Engineer: A tryptophan among acidic neighbours stands out in this site on our target, a Bacillus SMI1/KNR4 family protein.

The target sequence is MRNFWEATEEDPYKLDSVTEEMIKHTENRLNIILPESYKKLILEQNGGMINYNAFPTTVQNSWAEDHIEFDYLLGLGEDPGILDSSYLIKEWDLPENVLLIHGDGHTWVAMDYRETNSNPSIHYFDVEVDQDFKLAKSFDEFLSKLYTHHYDMDTEIANNEDSEIQNASLSNSESITSKEVATILKEKNPLDIYRVAYSPIKDTDDLEWVINQIKESSYILNEEQAFELADLLMTLATTYDNHIKTTILKDRIDEIVANLSKQKNEDVDNILTQIKDFL

The starting minibinder, with two helices, is MKTRRELAIAWAFLRYDEYKLKKLEKKLKEQGDSEALRKARREVYKGIYKVRRKQRRVFRAIRRVR

The predicted pose of the binder on its target:
Amino acid sequence: MRNFWEATEEDPYKLDSVTEEMIKHTENRLNIILPESYKKLILEQNGGMINYNAFPTTVQNSWAEDHIEFDYLLGLGEDPGILDSSYLIKEWDLPENVLLIHGDGHTWVAMDYRETNSNPSIHYFDVEVDQDFKLAKSFDEFLSKLYTHHYDMDTEIANNEDSEIQNASLSNSESITSKEVATILKEKNPLDIYRVAYSPIKDTDDLEWVINQIKESSYILNEEQAFELADLLMTLATTYDNHIKTTILKDRIDEIVANLSKQKNEDVDNILTQIKDFL
Amino acid sequence: MKTRRELAIAWAFLRYDEYKLKKLEKKLKEQGDSEALRKARREVYKGIYKVRRKQRRVFRAIRRVR
């Protein structure tokens, strides 16, 4: 499956890499055989966003009359991954003996092992209307029918039509001074750190100054302060990525990343990984 | 039209929302297995999905504005 995985810096479904030995261990523990095409995909990338977003159906469902949404594939692991299946089955009263490969808490897609330990069919569940129907006879057939359905919503975000994006825009009209930036970063009152994103940065010197203030703030933090500072740093990296990539500022960001990684906190580390992948 | 900065800030608040929801999910899992807690965990799970979906849409918009 060439070009199956979406190349993206923002991927909440991409897990740490897996090996063939880890896959075999999981198959033995669960007493099942995973589809060969699934194993090939997760060896390339262990879960993530995919270059498709839909699977065709003849059954009307909560997504549409003629398709479901399917825009990521869960990998081998947890939080999220296929190994969450036993927990989610119990939590939502789903059928036993399935491996969930996609789900939004309302609708679910699964490899169906209810009647076999190998070559599972692919099924769709909707817990609010008690739907349970087959999408495909096998994982290979499922993959072969994935396609891209074109939705107008993605263009409408660029045109300022999403209400949450519009509301965020309205809240960012006030600029702040360098004195306010320094005070916010020293005091670290909850949520105040995000006001630093409104700094009037006109050139590389202004950006360097703000980044140095963040570095000075990065040494003694509680967990939430560390998350907010990492989140702010990601915001600046996103806003000014071309300037950062082509200057010495990347080295300074790497120093801040090193300081924040001392928290040894999963949520902070996830942002720090995103910063490194983005730049 | 949203600027790159406006979209980056919107994305930051969505990452923060996801962080808070994930912490809440963890807390609810630690508090037991009552039906009320189960319903709360389900709503938090749905919320995390929605916030992640919004993050992806904002990220795609960021790539389009430059």

What should I know first?

Analyst: That tryptophan, the target's Trp92, meets the binder's second helix. All structures and binding effects here are computed, not measured. The best design so far serves as the template.

Engineer: What does L14F+R38N+K54V do?

Analyst: It brings a large predicted loss. On the binder's second helix, Asn38 gives up arginine's salt bridge to target Asp93 and its backbone hydrogen bonds, while Val54 cannot pair with target Glu164. Binder Phe14 and Val54 touch target Asn160 in a shifted pose, probably poor compensation for the lost charge pairs.

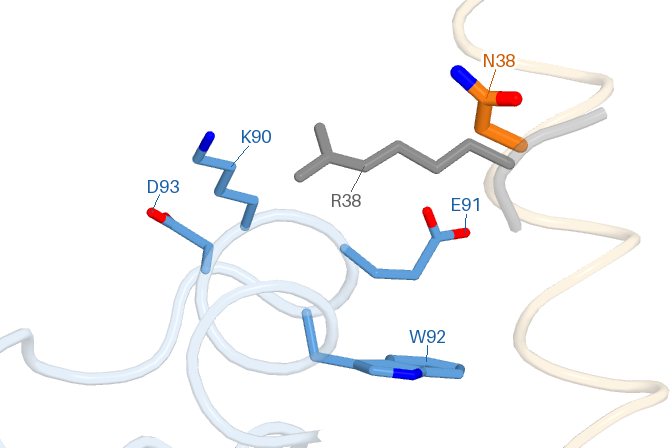
R38N near target Lys90, Glu91, Trp92 and Asp93, with the old side chain gray, the new orange and the target's residues blue. Here and below, any dashes link polar atoms that lie close in one sampled model; the discussion ignores those that don't recur across predictions.

Engineer: And M1Y+L14R+Y49K?

Analyst: The modelled interface deteriorates sharply, leaving no reliable placement. Binder Met1 and Leu14 only grazed the target, whereas Tyr49 lay against target Tyr72 and Asp104. Any of these changes could be responsible.

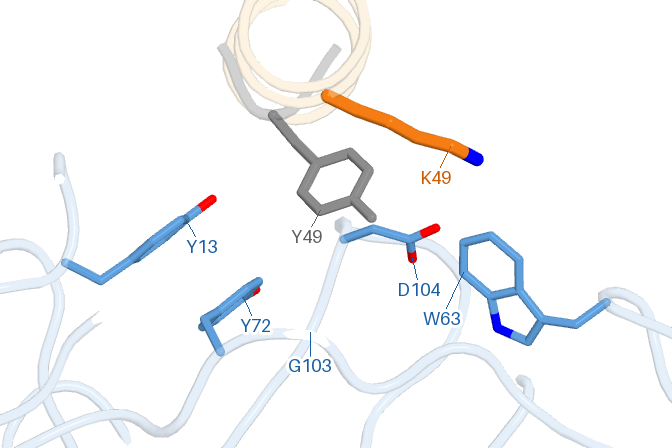
Y49K, overlaid on the earlier pose, near target Tyr13, Tyr72 and Asp104.

Engineer: How about Y16R+Q55M+R57Q?

Analyst: It is predicted to bind worse. On the binder's first helix, Tyr16 rested against target Leu191, Tyr194 and Phe227 and hydrogen-bonded to Glu224. Arginine turns to target Asp231 and Tyr198 as the pose shifts, suggesting that a salt bridge cannot replace the ring's fit. Binder Gln57 also loses a bridge to target Asp162, and Met55 finds no lasting partner.

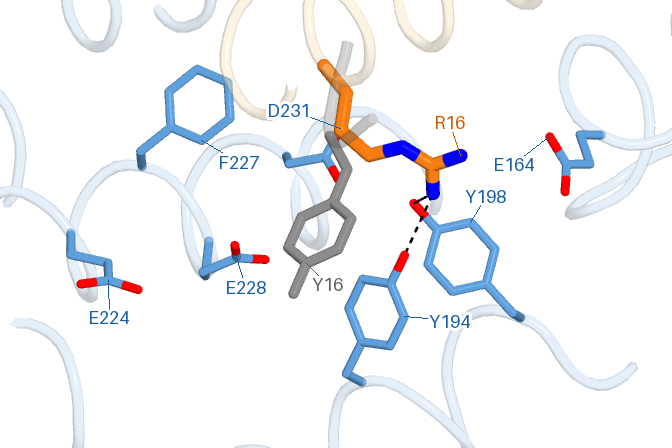
Y16R near target Tyr194, Tyr198, Glu224, Phe227 and Asp231.

Engineer: What about W11L+Y19R+R38L?

Analyst: Expect a much weaker binder. Binder Trp11 covered target Met234 and Thr238, while Tyr19 lay on target Phe227 and hydrogen-bonded to Glu223. Neither replacement holds a contact in the shifted pose. Binder Leu38 still touches target Glu91, but its side chain cannot hydrogen-bond.

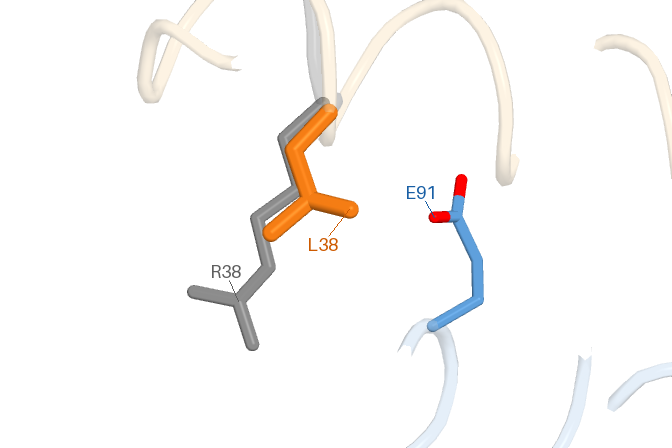
R38L beside target Glu91, with the old binder overlaid on the new pose.

Engineer: How does L7W+K22L+K46M fare?

Analyst: The prediction is essentially unchanged, so the template stays. Binder positions 22 and 46 lose salt bridges to target Asp267 and Glu128. Meanwhile, binder Met46 settles against target Trp92 and His106, and Trp7 reaches target Ile157. The new packing may offset the lost charges.

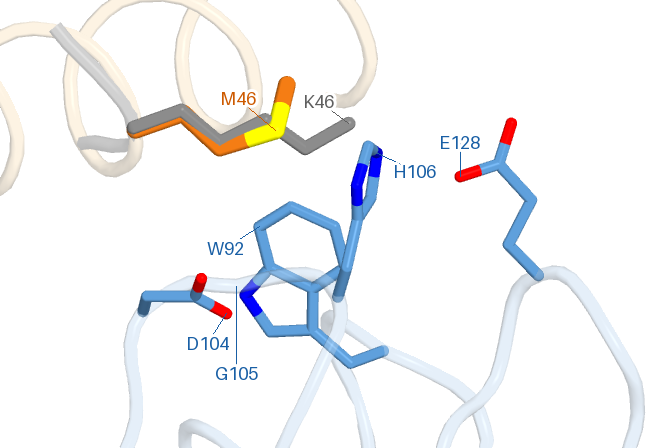
K46M near target Trp92, His106 and Glu128.

Engineer: And R53W+V58E+R66S?

Analyst: That is a predicted loss, with a different pose. Binder Trp53 trades a salt bridge with target Glu69 for contact with Asn160, and binder Glu58 abandons valine's packing on target Ile165. Removing positive charge and adding negative charge plausibly suits this acidic surface poorly. The binder's last residue is disengaged either way.

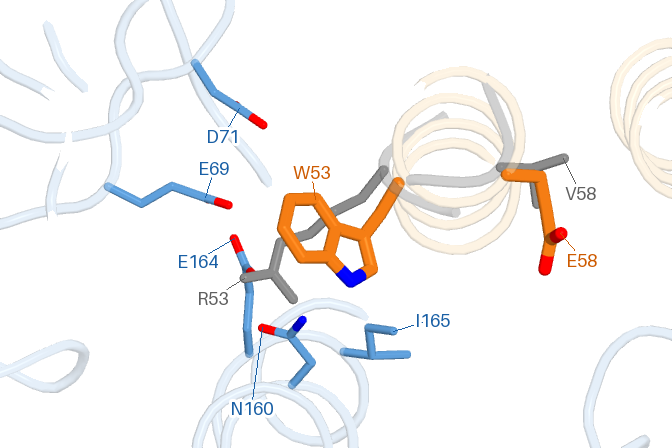
R53W+V58E near target Glu69, Asn160 and Ile165, with the old binder overlaid on the new pose.

Engineer: What follows from K2Q+K22Y+R63L?

Analyst: It is predicted to bind far worse, and its position is uncertain. In the binder's opening loop, Lys2 hydrogen-bonded to target Asn160 and Ser169, while Lys22 paired with target Asp267. Binder Arg63 made only glancing contact. Every change removes positive charge, which may matter collectively.

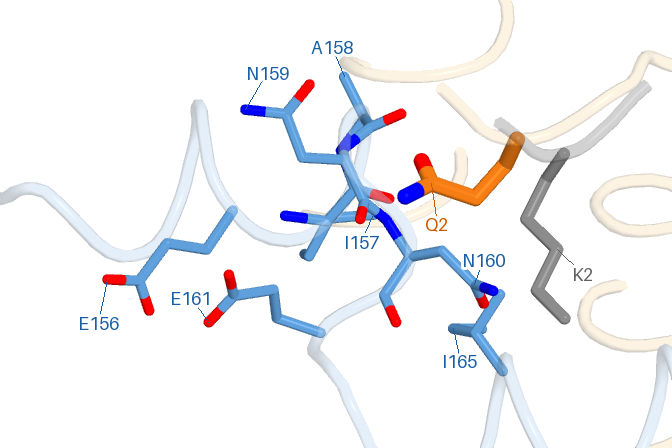
K2Q, overlaid on the earlier pose, near target Asn160 and Ile165.

Engineer: What about R5Q+Y16F+R57Q?

Analyst: The modelled interface deteriorates and the pose shifts. Lacking a hydroxyl, binder Phe16 cannot bond to target Glu224 and lies against Asp231 and Ile271 instead. Binder Gln5 swaps a backbone hydrogen bond at target Ser199 for a bond to Tyr240, and Gln57 touches target Ile157 without arginine's salt bridge. The hydroxyl may help seat the first helix, though nothing isolates it.

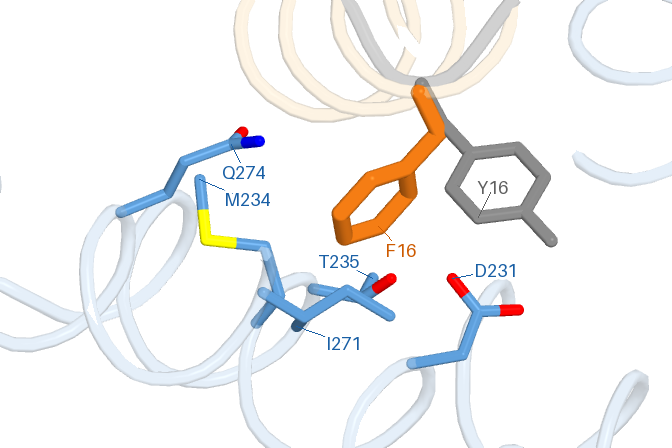
Y16F near target Asp231 and Ile271, with the old binder overlaid on the new pose.

Engineer: And R42K+Y49H+R57Q?

Analyst: Predicted binding stays about level, and the template stands. Binder Lys42 retains packing on target Glu91 and Trp92 but loses the Asp93 bridge. Binder His49 keeps target Asp104 while exchanging Tyr72 for Tyr13, and Gln57 merely brushes target Ile157. The original side chains here seem replaceable.

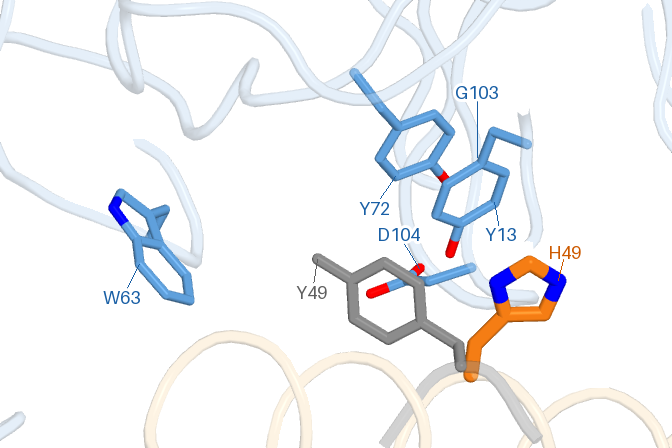
Y49H near target Tyr13, Tyr72 and Asp104.

Engineer: What does R5Q+F13I+R57N give?

Analyst: It is expected to be a weaker binder. Binder Ile13 keeps phenylalanine's contact with target Tyr194 and adds Tyr198. However, the pose shifts, binder Gln5 lets go of the target, and short, neutral Asn57 only skims target Asn160. Losing the arginines may outweigh the added packing.

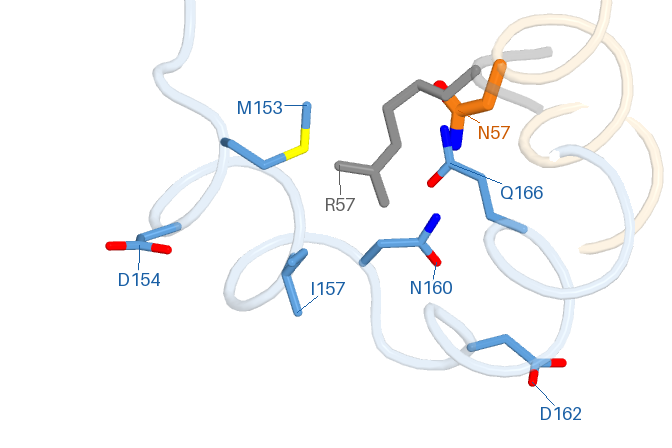
R57N near target Ile157, Asn160 and Asp162.

Engineer: How about R5N+L7M+L14A?

Analyst: The predicted loss is large. None of the new first-helix residues holds a contact, and the pose shifts. The binder's leucines hardly touched the target, so suspicion falls on losing Arg5, whose long side chain reached target Ser199 and Thr239. Effects on the helix itself remain possible.

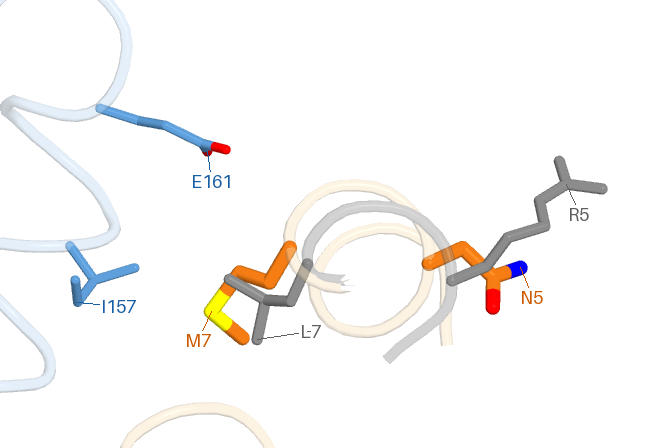
R5N+L7M near target Ile157 and Glu161, with the old binder overlaid on the new pose.

Engineer: And Y19I+R41N+Y45S?

Analyst: The modelled interface deteriorates severely, with no dependable pose. Binder Tyr45 nestled among target Leu88, Trp92 and Trp108, a hydrophobic patch that serine is probably too small to cover. The binder also loses Tyr19's ring from target Phe227 and Arg41's charge from target Glu91, so the cause may be shared.

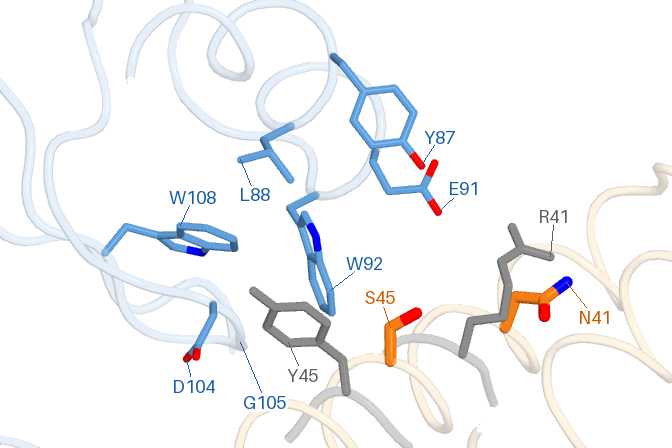
Y45S+R41N near target Leu88, Glu91, Trp92 and Trp108.

Engineer: What about A12G+Y49Q+R57Q?

Analyst: This is a predicted gain and becomes the template. Where binder Ala12 packed on target Tyr194, glycine makes a backbone hydrogen bond, perhaps because it allows a closer approach. Binder Gln49 keeps target Asp104 but leaves Tyr72, and Gln57 gives up the Asp162 bridge. Binder Arg52 gains a bridge to target Asp79. R57Q also appears in level and losing designs, and no single change can take the credit.

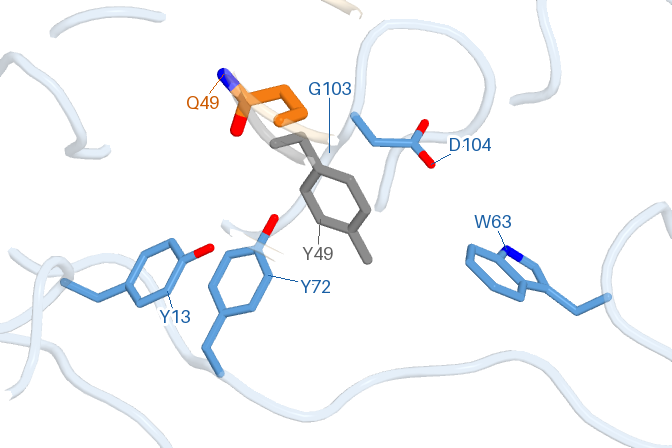
Y49Q near target Tyr13, Tyr72 and Asp104.

Engineer: On that template, what does R4S+R5N+R56F do?

Analyst: It is predicted to bind worse, in a shifted pose. Binder Ser4 and Asn5 lose the arginines' bridge to target Asp241 and hydrogen bonds to the Thr238 and Tyr198 backbones. On the second helix, binder Phe56 packs against target Pro12, Tyr13 and Met49 but cannot pair with Asp71. Packing alone seems insufficient here.

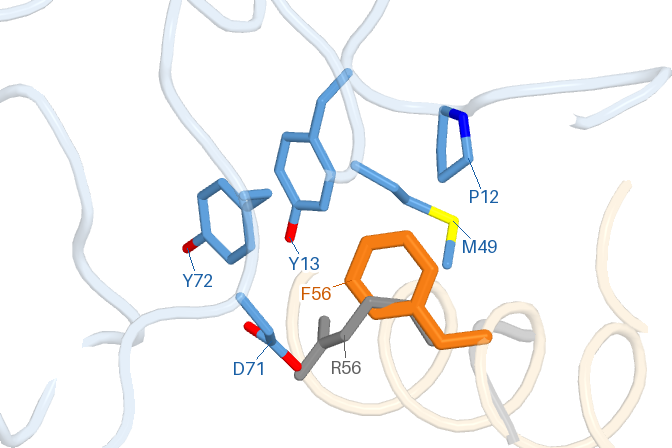
R56F near target Pro12, Tyr13, Met49 and Asp71, with the old binder overlaid on the new pose.

Engineer: And Q49A+R53S+R63L?

Analyst: Expect a weaker binder. Binder Ala49 still touches target Asp104, but Ser53 loses target Trp63 and the Glu69 bridge, while Leu63 loses a bridge to target Glu6. Those missing charge pairs are the likelier explanation.

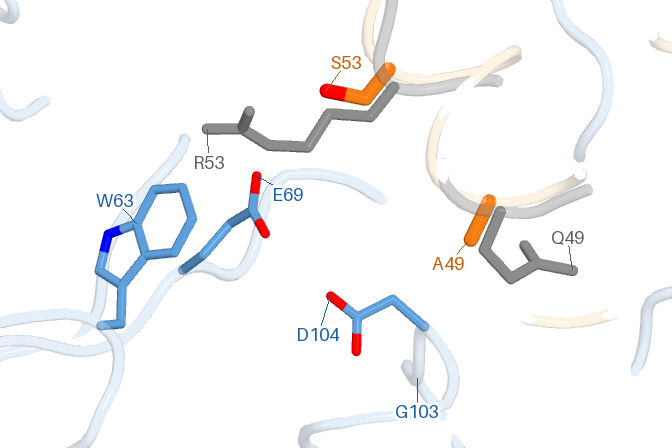
Q49A+R53S near target Trp63, Glu69 and Asp104.

Engineer: What about W11L+K46R+F59S?

Analyst: The modelled interface improves, and all these changes are kept. Binder Arg46 retains lysine's packing on target Trp92 and Gly105, adding contact with His106, a hydrogen bond to the Gly105 backbone and a bridge to Glu128. Arginine's broad, charged tip plausibly suits that loop. Binder Ser59 replaces ring packing with a hydrogen bond to target Glu10's backbone, and Leu11 touches Glu10 as tryptophan did. Their contributions cannot be separated, though W11L evidently does not doom a design.

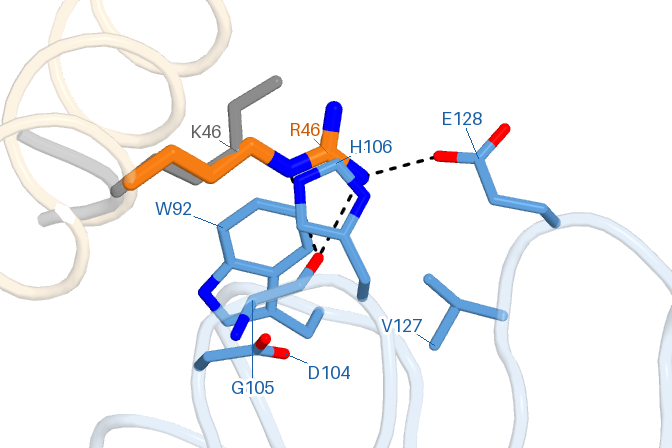
K46R near target Trp92, Gly105, His106 and Glu128.

Engineer: Which design comes out best overall?

Analyst: The one carrying W11L+A12G+K46R+Y49Q+R57Q+F59S. It is predicted to bind far better than the start, with a confidently modelled interface.

Its sequence is MKTRRELAIALGFLRYDEYKLKKLEKKLKEQGDSEALRKARREVYRGIQKVRRKQRQVSRAIRRVR

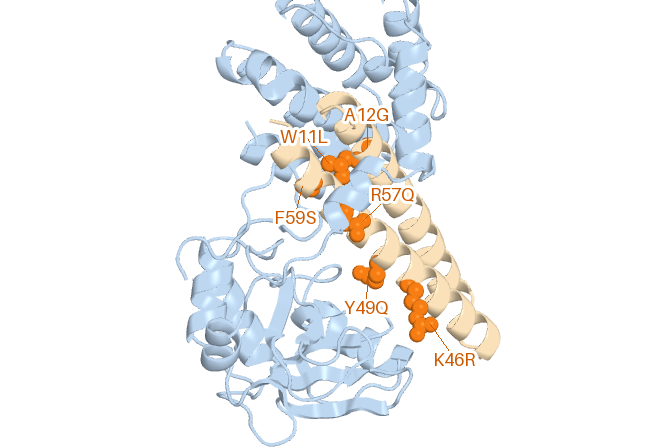
The final complex, with the target pale blue, the binder pale orange and side chains that differ from the start as orange spheres.

Engineer: So what does this target want?

Analyst: The predictions favor tyrosines at binder positions 16 and 19, against target Phe227 and nearby glutamates, and at 45, against target Trp92 and Trp108. They favor arginines at binder positions 4, 5, 38, 46, 53 and 56, reaching acidic side chains or backbone. The best design also has glycine at 12, leucine at 11 and neutral polar residues at 49, 57 and 59. Since changes come in groups, each preference is an inference. The predictions argue against replacing those tyrosines, shortening Arg5 or broadly stripping positive charge from the binder.